Scientist: The target is the NTP pyrophosphohydrolase MazG putative catalytic core domain-containing protein from Eubacteriales.

Target sequence: MDIKAYEDFLQIVDSIAGSEMSFRYEVERERGYQIVKSAINEAKELGGFGERRIALENLLDILSEVGLFLSIEQINIADRAFGIPKNMNEEILIDYYKKNLVKN

Starting nanobody, numbered sequentially: QVQLQESGGGLVQAGGSLRLSCTASGRTFGIRTMGWFRQAPGKDREFVAAITWRLDLTDNAGSVKGRFTISRDNAKNTVYLQMNSLKPEDTAVYYCAAGGSGLTREEEYFDYWGQGTQVTVSS

Computed backbone of the complex, before any changes:
């Protein structure tokens, strides 16, 4: 795992959670904000225990479920953080995000 | 490796209700989203509703919003579609589907499909 890319991605999500977020599904907007805020805090806690790969997988899984739009550059940072080779879950999460949840 | 079994279809009068069930069995590791699609005679298969396994997030097609409710019971590996205020236009074969992606309406992200259950709504 690329630890710098991991930390950069967490900081990006933390910054987004303090500002206006864009979600794919309108019904998730109010709940989505609280879920994202909680998810980033949980990821920071897990990463603090050295479980950074699990923290990133869980975070990205939650972000994809709420439908949070990210830029392609932001998704690429998470992609780099997992490194190579990725396991099957990591590949599915990154592929899904790049195809479905990229903002213009 | 995953089998999906639908139940609860049948004949019902307009304005009535049905509850569809779909139970997943086999190697369910990595399933993150389950949903329902339907196909009426002479039409393309269309998205009805989906639910995520982790966060209980749901999405409903506009045509069924307010009438259909998707829910799940993780202990039983089962997803439900409660269909209220049924209309003749809801007549279709309903398919359960499951996949490893997040919430989505796109068929390509659902790797497993049931055989379908017929719902017929008479006027």
């Amino acid at each position: 795992m690329d630890i710098k890319a991991y930390e950069d991605f967490l900081q990006i999500v933390d910054s987004i959670a303090g500002s206006e977020m864009s979600f794919r599904y309108e019904v998730e907007r109010e709940r989505g904000y609280q879920i994202v805020k909680s998810a980033i805090n949980e990821a920071k806690e897990l990463g603090g225990f050295g479980e950074r790969r699990i923290a990133l997988e869980n975070l990205l899984d939650i972000l994809s479920e709420v439908g949070l739009f990210l830029s392609i550059e932001q998704i690429n940072i998470a992609d780099r953080a997992f490194g190579i080779p990725k396991n099957m879950n990591e590949e599915i999460l990154i592929d899904y995000y790049k195809k479905n949840l990229v903002k213009n | 490796q995953v089998q999906l079994q639908e139940s609860g279809g049948g004949l019902v009068q307009a304005g009535g209700s049905l509850r569809l069930s779909c139970t997943a069995s086999g190697r369910t590791f990595g399933i993150r989203t389950m949903g329902w699609f339907r196909q009426a005679p002479g039409k393309d298969r269309e998205f009805v509703a989906a639910i995520t396994w982790r966060l209980d997030l749901t999405d409903n097609a506009g045509s069924v919003k307010g009438r259909f409710t998707i829910s799940r019971d993780n202990a039983k590996n089962t997803v439900y579609l409660q269909m209220n205020s049924l209309k003749p236009e809801d007549t279709a074969v309903y398919y359960c589907a499951a996949g490893g992606s997040g919430l989505t309406r796109e068929e390509e992200y659902f790797d497993y499909w049931g055989q379908g259950t017929q719902v017929t709504v008479s006027s």

Colleague: All structures and outcomes here are computed predictions, and none comes from an experiment.

Scientist: How does the binder fare with R54K+L57Y in CDR2?

Colleague: R54 forms a salt bridge with target D61 and lies against I62, while binder L57 rests on target R31 and V66. The candidate is about level by the score, so the starting design remains the incumbent. Its placement is too uncertain to interpret.

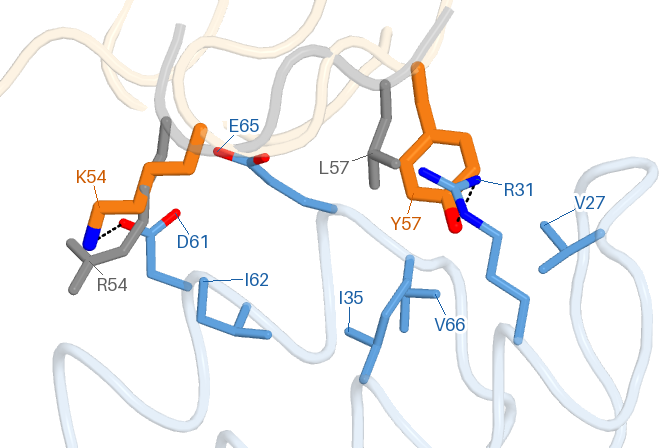
R54K+L57Y near target R31, D61, I62 and V66, with old side chains gray, new ones orange and target residues blue. Dashes in these pictures mark polar contacts in a single prediction; the text counts only contacts that most of the models share.

Scientist: What about R32T in CDR1?

Colleague: R32 pairs with target D61. The candidate is expected to be a weaker binder. No reliable pose emerges, but a short, neutral threonine presumably cannot replace that charge pairing.

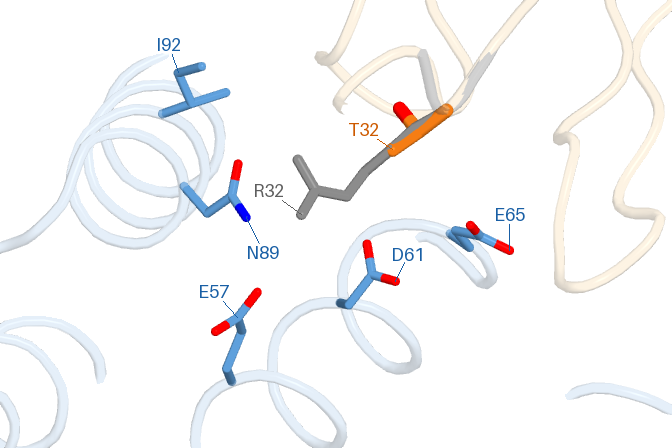
R32T, overlaid on the earlier pose, near target D61 and N89.

Scientist: And G100Y in CDR3?

Colleague: G100 has no consistent target contact. By the score, little changes, and the incumbent stays. The tyrosine only grazes target Y96, while binder L103 loses its packing against target Y25.

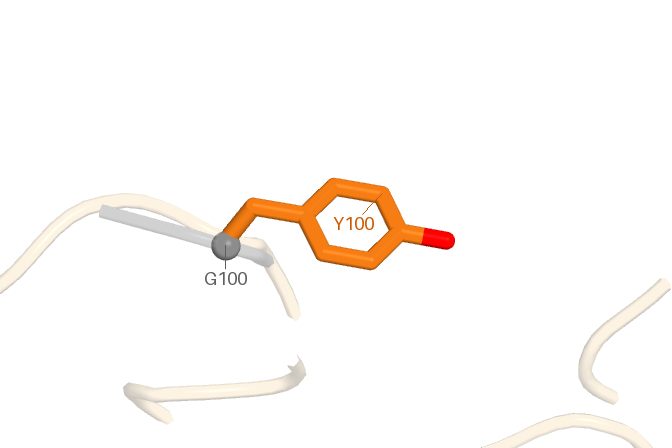
G100Y, with the old binder overlaid on the new pose and no target residue close enough to draw.

Scientist: What does R32I+L57R+G102A do?

Colleague: R32 pairs with target D61, L57 rests on target R31 and V66, and G102 in CDR3 brushes target S64, E65 and Y96. This combination is inferior by the score. Without a dependable pose, losing the salt bridge is only one plausible cause.

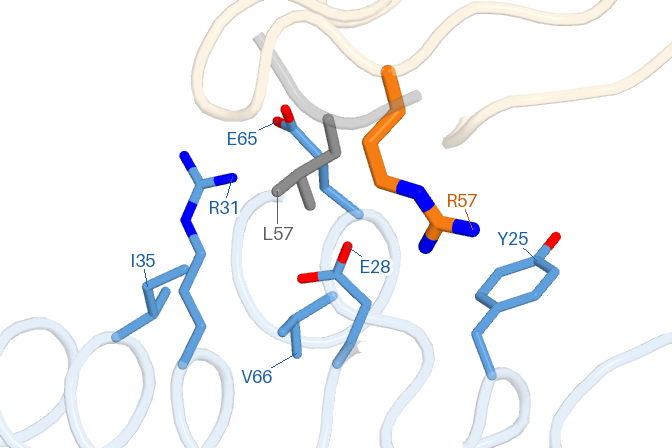
L57R near target R31, E65 and V66.

Scientist: And L57A alone?

Colleague: That trims the leucine lying against target R31 and V66. A weaker binder is expected. The geometry is unresolved, though alanine may be too small to cover this patch.

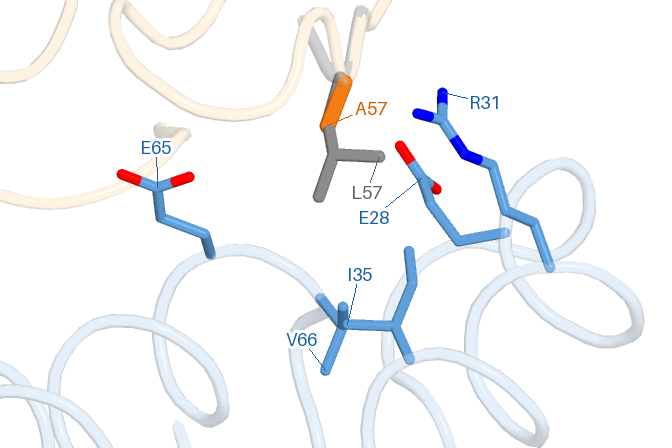
L57A, overlaid on the earlier pose, near target R31 and V66.

Scientist: What happens with W53H in CDR2?

Colleague: W53 makes no persistent contact. The candidate is superior by the score and becomes the incumbent. H53 forms a backbone hydrogen bond with target E65. Binder R54 adds packing against target N58 and D61 and a hydrogen bond to N58, although binder L57 leaves target R31. The smaller ring may let the loop settle more snugly.

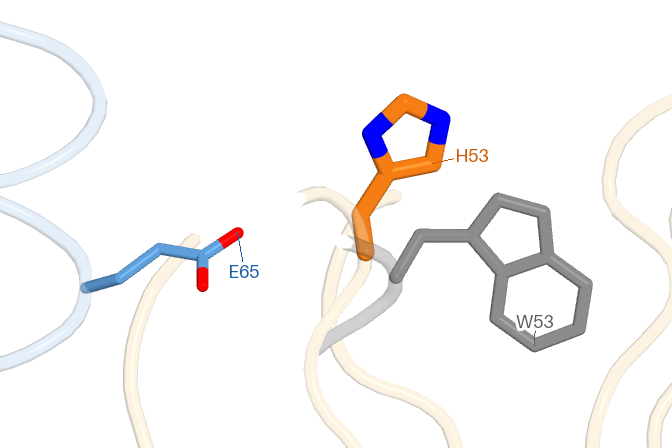
W53H beside target E65.

Scientist: From there, what about T52S+H53L+L55I?

Colleague: All three CDR2 residues hydrogen-bond with target E65, the last two through backbone. T52 also packs against it, and L55 against both it and target I62. The candidate is expected to be a far weaker binder. It cannot be placed reliably, but the loop's fit around E65 may be sensitive to shape.

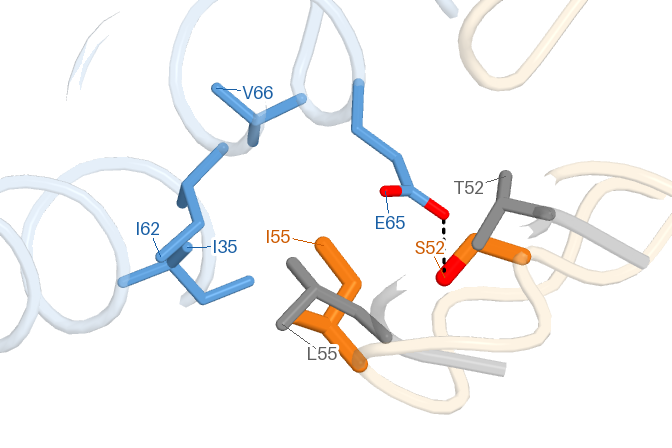
T52S+L55I near target I35, I62, E65 and V66.

Scientist: How does S101V+E106A+Y109E in CDR3 compare?

Colleague: S101 hydrogen-bonds with target S64 and Y96 and lies against the latter. Binder E106 has no stable contact, and Y109 packs and hydrogen-bonds with target R24. The candidate is far superior by the score, so all three substitutions carry forward. V101 packs against target Y96, while E109 hydrogen-bonds to it and forms a salt bridge with target R24. Binder R32 gains a hydrogen bond to target N89. The new charge pair probably helps, though this candidate cannot separate the contributions.

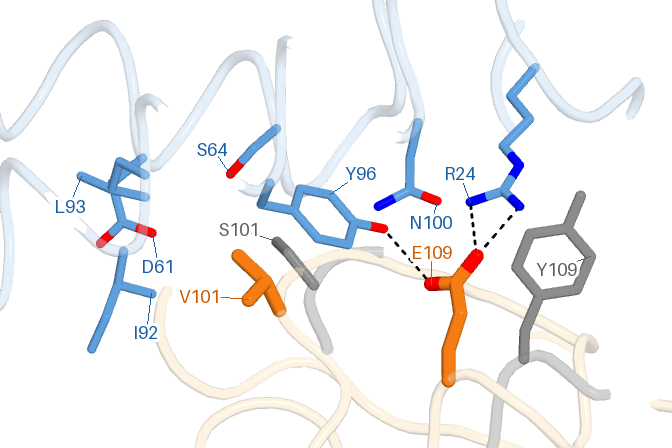
S101V+Y109E near target R24, S64 and Y96.

Scientist: What about R54K+T104Y?

Colleague: R54 engages target N58, D61, I62 and E65, whereas T104 in CDR3 skims target R24 and Y25. A much weaker binder is expected. K54 lacks the D61 salt bridge and N58 hydrogen bond, Y104 only grazes target Y25, and binder E109 loses its bond to target Y96. Arginine's branched tip may matter more now that it reaches N58, which it does not in the starting design, but T104Y could also contribute.

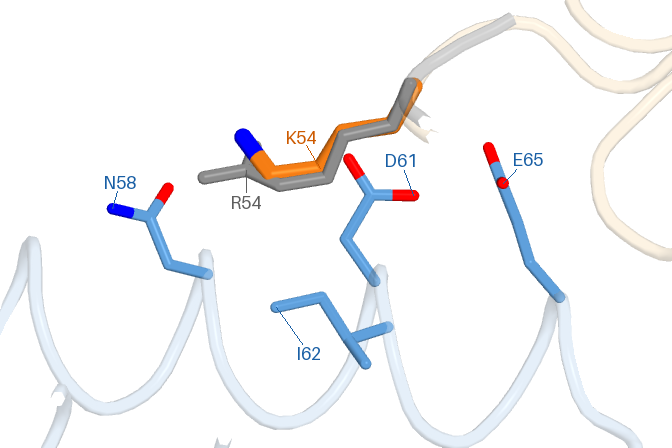
R54K near target N58, D61, I62 and E65.

Scientist: And R54K+L57Y+V101S?

Colleague: R54 has those same partners, L57 now rests on target E65, and V101 on target Y96. By the score this is far inferior. The binder shifts: K54 pairs with target D61 but misses N58, Y57 engages target R31 and I35, and S101 moves to target Y25. Binder R32 and H53 lose their hydrogen bonds. The new contacts apparently fail to compensate for the old arrangement.

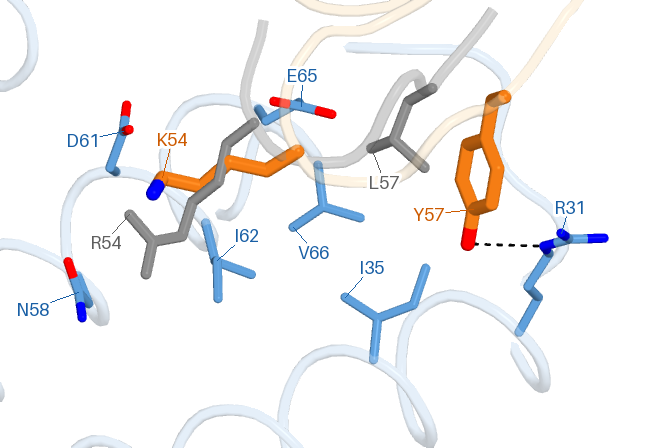
R54K+L57Y near target R31, I35, N58 and D61.

Scientist: What comes of T52Y+L103I+A106L?

Colleague: T52 packs and hydrogen-bonds with target E65, whose backbone also bonds to that of binder L103. A106 has no lasting contact. The candidate is expected to be a far weaker binder. Its pose is uncertain, so crowding of E65 by the tyrosine is only a guess.

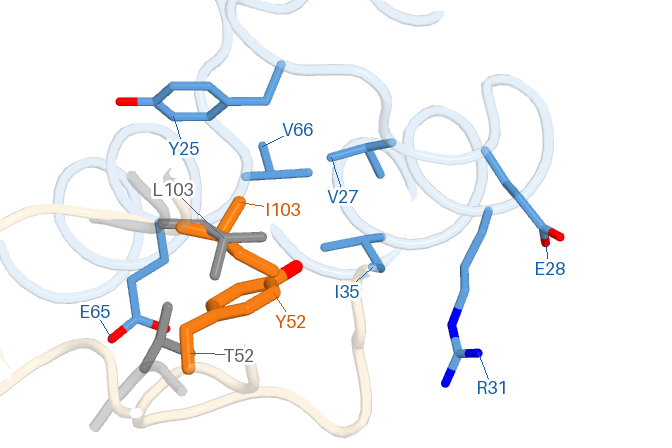
T52Y+L103I near target Y25, V27, E65 and V66.

Scientist: And G102R by itself?

Colleague: G102 lightly touches target S64, E65 and Y96. The substitution is far inferior by the score. No trustworthy pose results, but arginine probably needs more room than this site offers, or the loop needs glycine's flexibility.

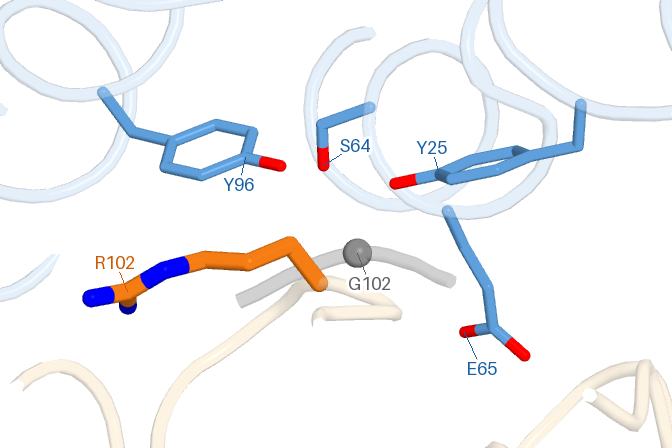
G102R near target S64, E65 and Y96.

Scientist: How about L55D+G102H+T104E?

Colleague: L55 packs against target I35 and E65, with a backbone hydrogen bond to E65. Binder G102 and T104 make only glancing contacts. A far weaker binder is expected, with no settled placement. Added acids near target E65 could be repelled, and histidine could crowd the glycine's site.

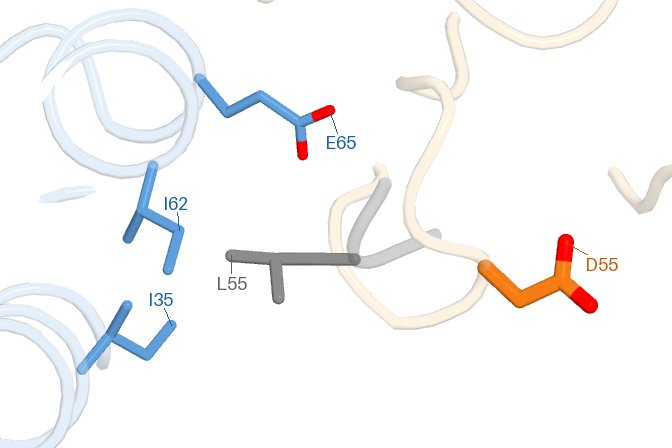
L55D, overlaid on the earlier pose, near target I35, I62 and E65.

Scientist: What does R32K do?

Colleague: In the incumbent, R32 hydrogen-bonds to target N89. The candidate is far inferior by the score. K32 forms a salt bridge with target D61, but binder R54, L57 and E109 lose interactions with target N58, E65 and Y96, respectively. Positive charge alone seems insufficient here.

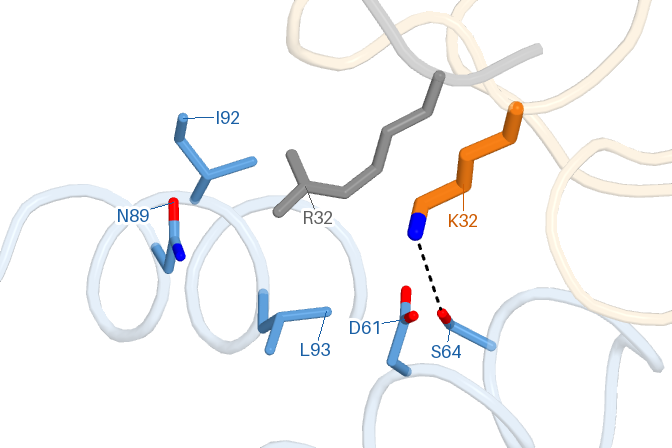
R32K near target D61 and N89.

Scientist: And E109H?

Colleague: E109 pairs with target R24 and hydrogen-bonds to target Y96. This candidate is expected to be a much weaker binder. Histidine makes neither interaction, merely brushing Y96, and binder R32 loses its bond to target N89. This single substitution suggests that the carboxylate matters in its own right.

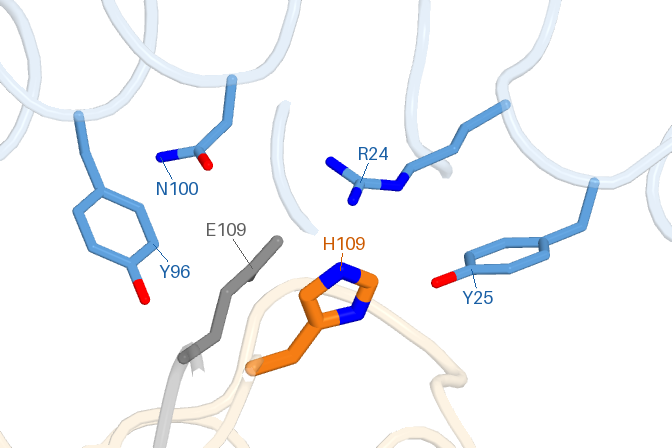
E109H near target R24 and Y96.

Scientist: What about T58Y in CDR2?

Colleague: T58 has no regular target partner. The candidate is inferior by the score. Tyrosine just reaches target E28, and the contacts do not explain the decline.

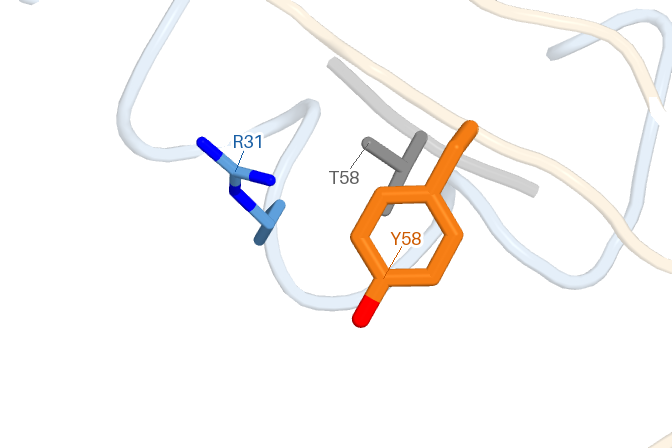
T58Y near target R31.

Scientist: How does L55F fare?

Colleague: L55 lies against target I35 and E65 and has a backbone hydrogen bond with E65. The candidate is expected to be a stronger binder and becomes the incumbent. F55 keeps those contacts, adding packing against target I62 and a backbone hydrogen bond with target R31. The ring probably fills the site more fully, outweighing losses that include the hydrogen bonds from binder H53 and R54 to target E65 and N58, respectively.

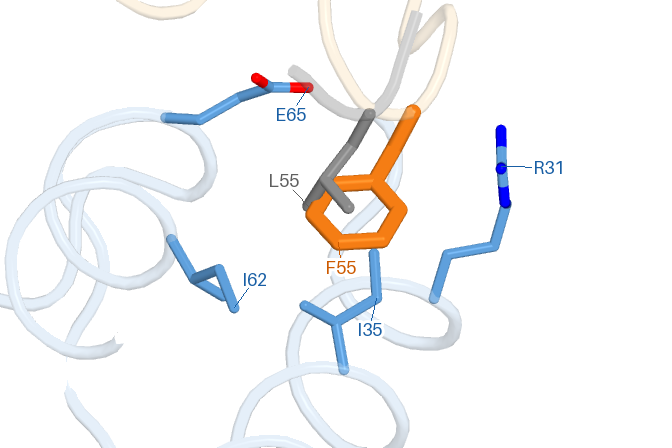
L55F near target R31, I35, I62 and E65.

Scientist: And R32K+F55W+L103Q?

Colleague: R32 now pairs with target D61, F55 sits as just described, and L103 skims target Y25, V27 and E65. By the score, the candidate is far inferior. It has no convincing pose. Tryptophan may be too large, but R32K is already unfavorable alone, so that remains open.

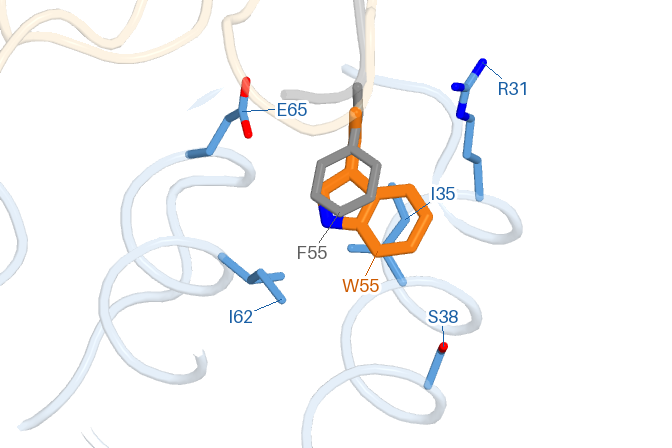
F55W near target R31, I35, S38, I62 and E65.

Scientist: What happens with F55H+D56N?

Colleague: F55 packs against target I35, I62 and E65, while its neighbor D56 grazes target E28, R31 and E65. The candidate is superior by the score and takes over as incumbent. H55 keeps the packing and backbone bonds and adds a hydrogen bond to target E65. N56 remains peripheral, and binder R54 regains its bond to target N58. Histidine plausibly suits this partly polar site, and removing a negative charge near two target glutamates may also help.

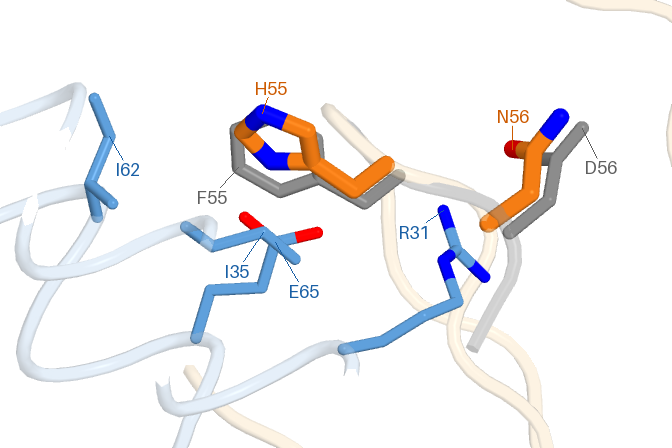
F55H+D56N near target R31, I35, I62 and E65.

Scientist: Which design is best overall?

Colleague: That one, carrying W53H+L55H+D56N+S101V+E106A+Y109E. It is expected to be a far stronger binder than the start, and its interface is predicted with confidence.

Final sequence: QVQLQESGGGLVQAGGSLRLSCTASGRTFGIRTMGWFRQAPGKDREFVAAITHRHNLTDNAGSVKGRFTISRDNAKNTVYLQMNSLKPEDTAVYYCAAGGVGLTRAEEEFDYWGQGTQVTVSS

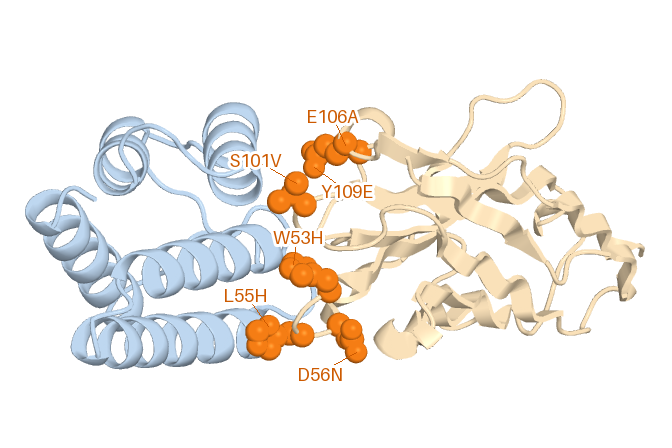
The final complex, with the target pale blue, the binder pale orange and side chains that differ from the start as orange spheres.

Scientist: So what does this target want from a binder?

Colleague: The predictions favor a CDR2 fitted closely to the target's acidic helical surface at D61 and E65. Binder arginines at 32 and 54 pair with D61, and histidine at 53 hydrogen-bonds to it. Target E65 is held by binder T52, H55 and backbone hydrogen bonds. Binder position 55 favors a medium-sized ring against target I35 and I62, and position 57 favors leucine's bulk over alanine.

In CDR3, they favor glutamate at 109, linking target R24 and Y96, and glycine at 102. Binder V101 packs against target Y96, although its benefit is never isolated.

They disfavor replacing either arginine in the developed interface, even with lysine, though the evidence at 54 comes only from combinations. They also argue against removing the carboxylate at 109, shrinking 57, or putting a bulky side chain at 58 or 102.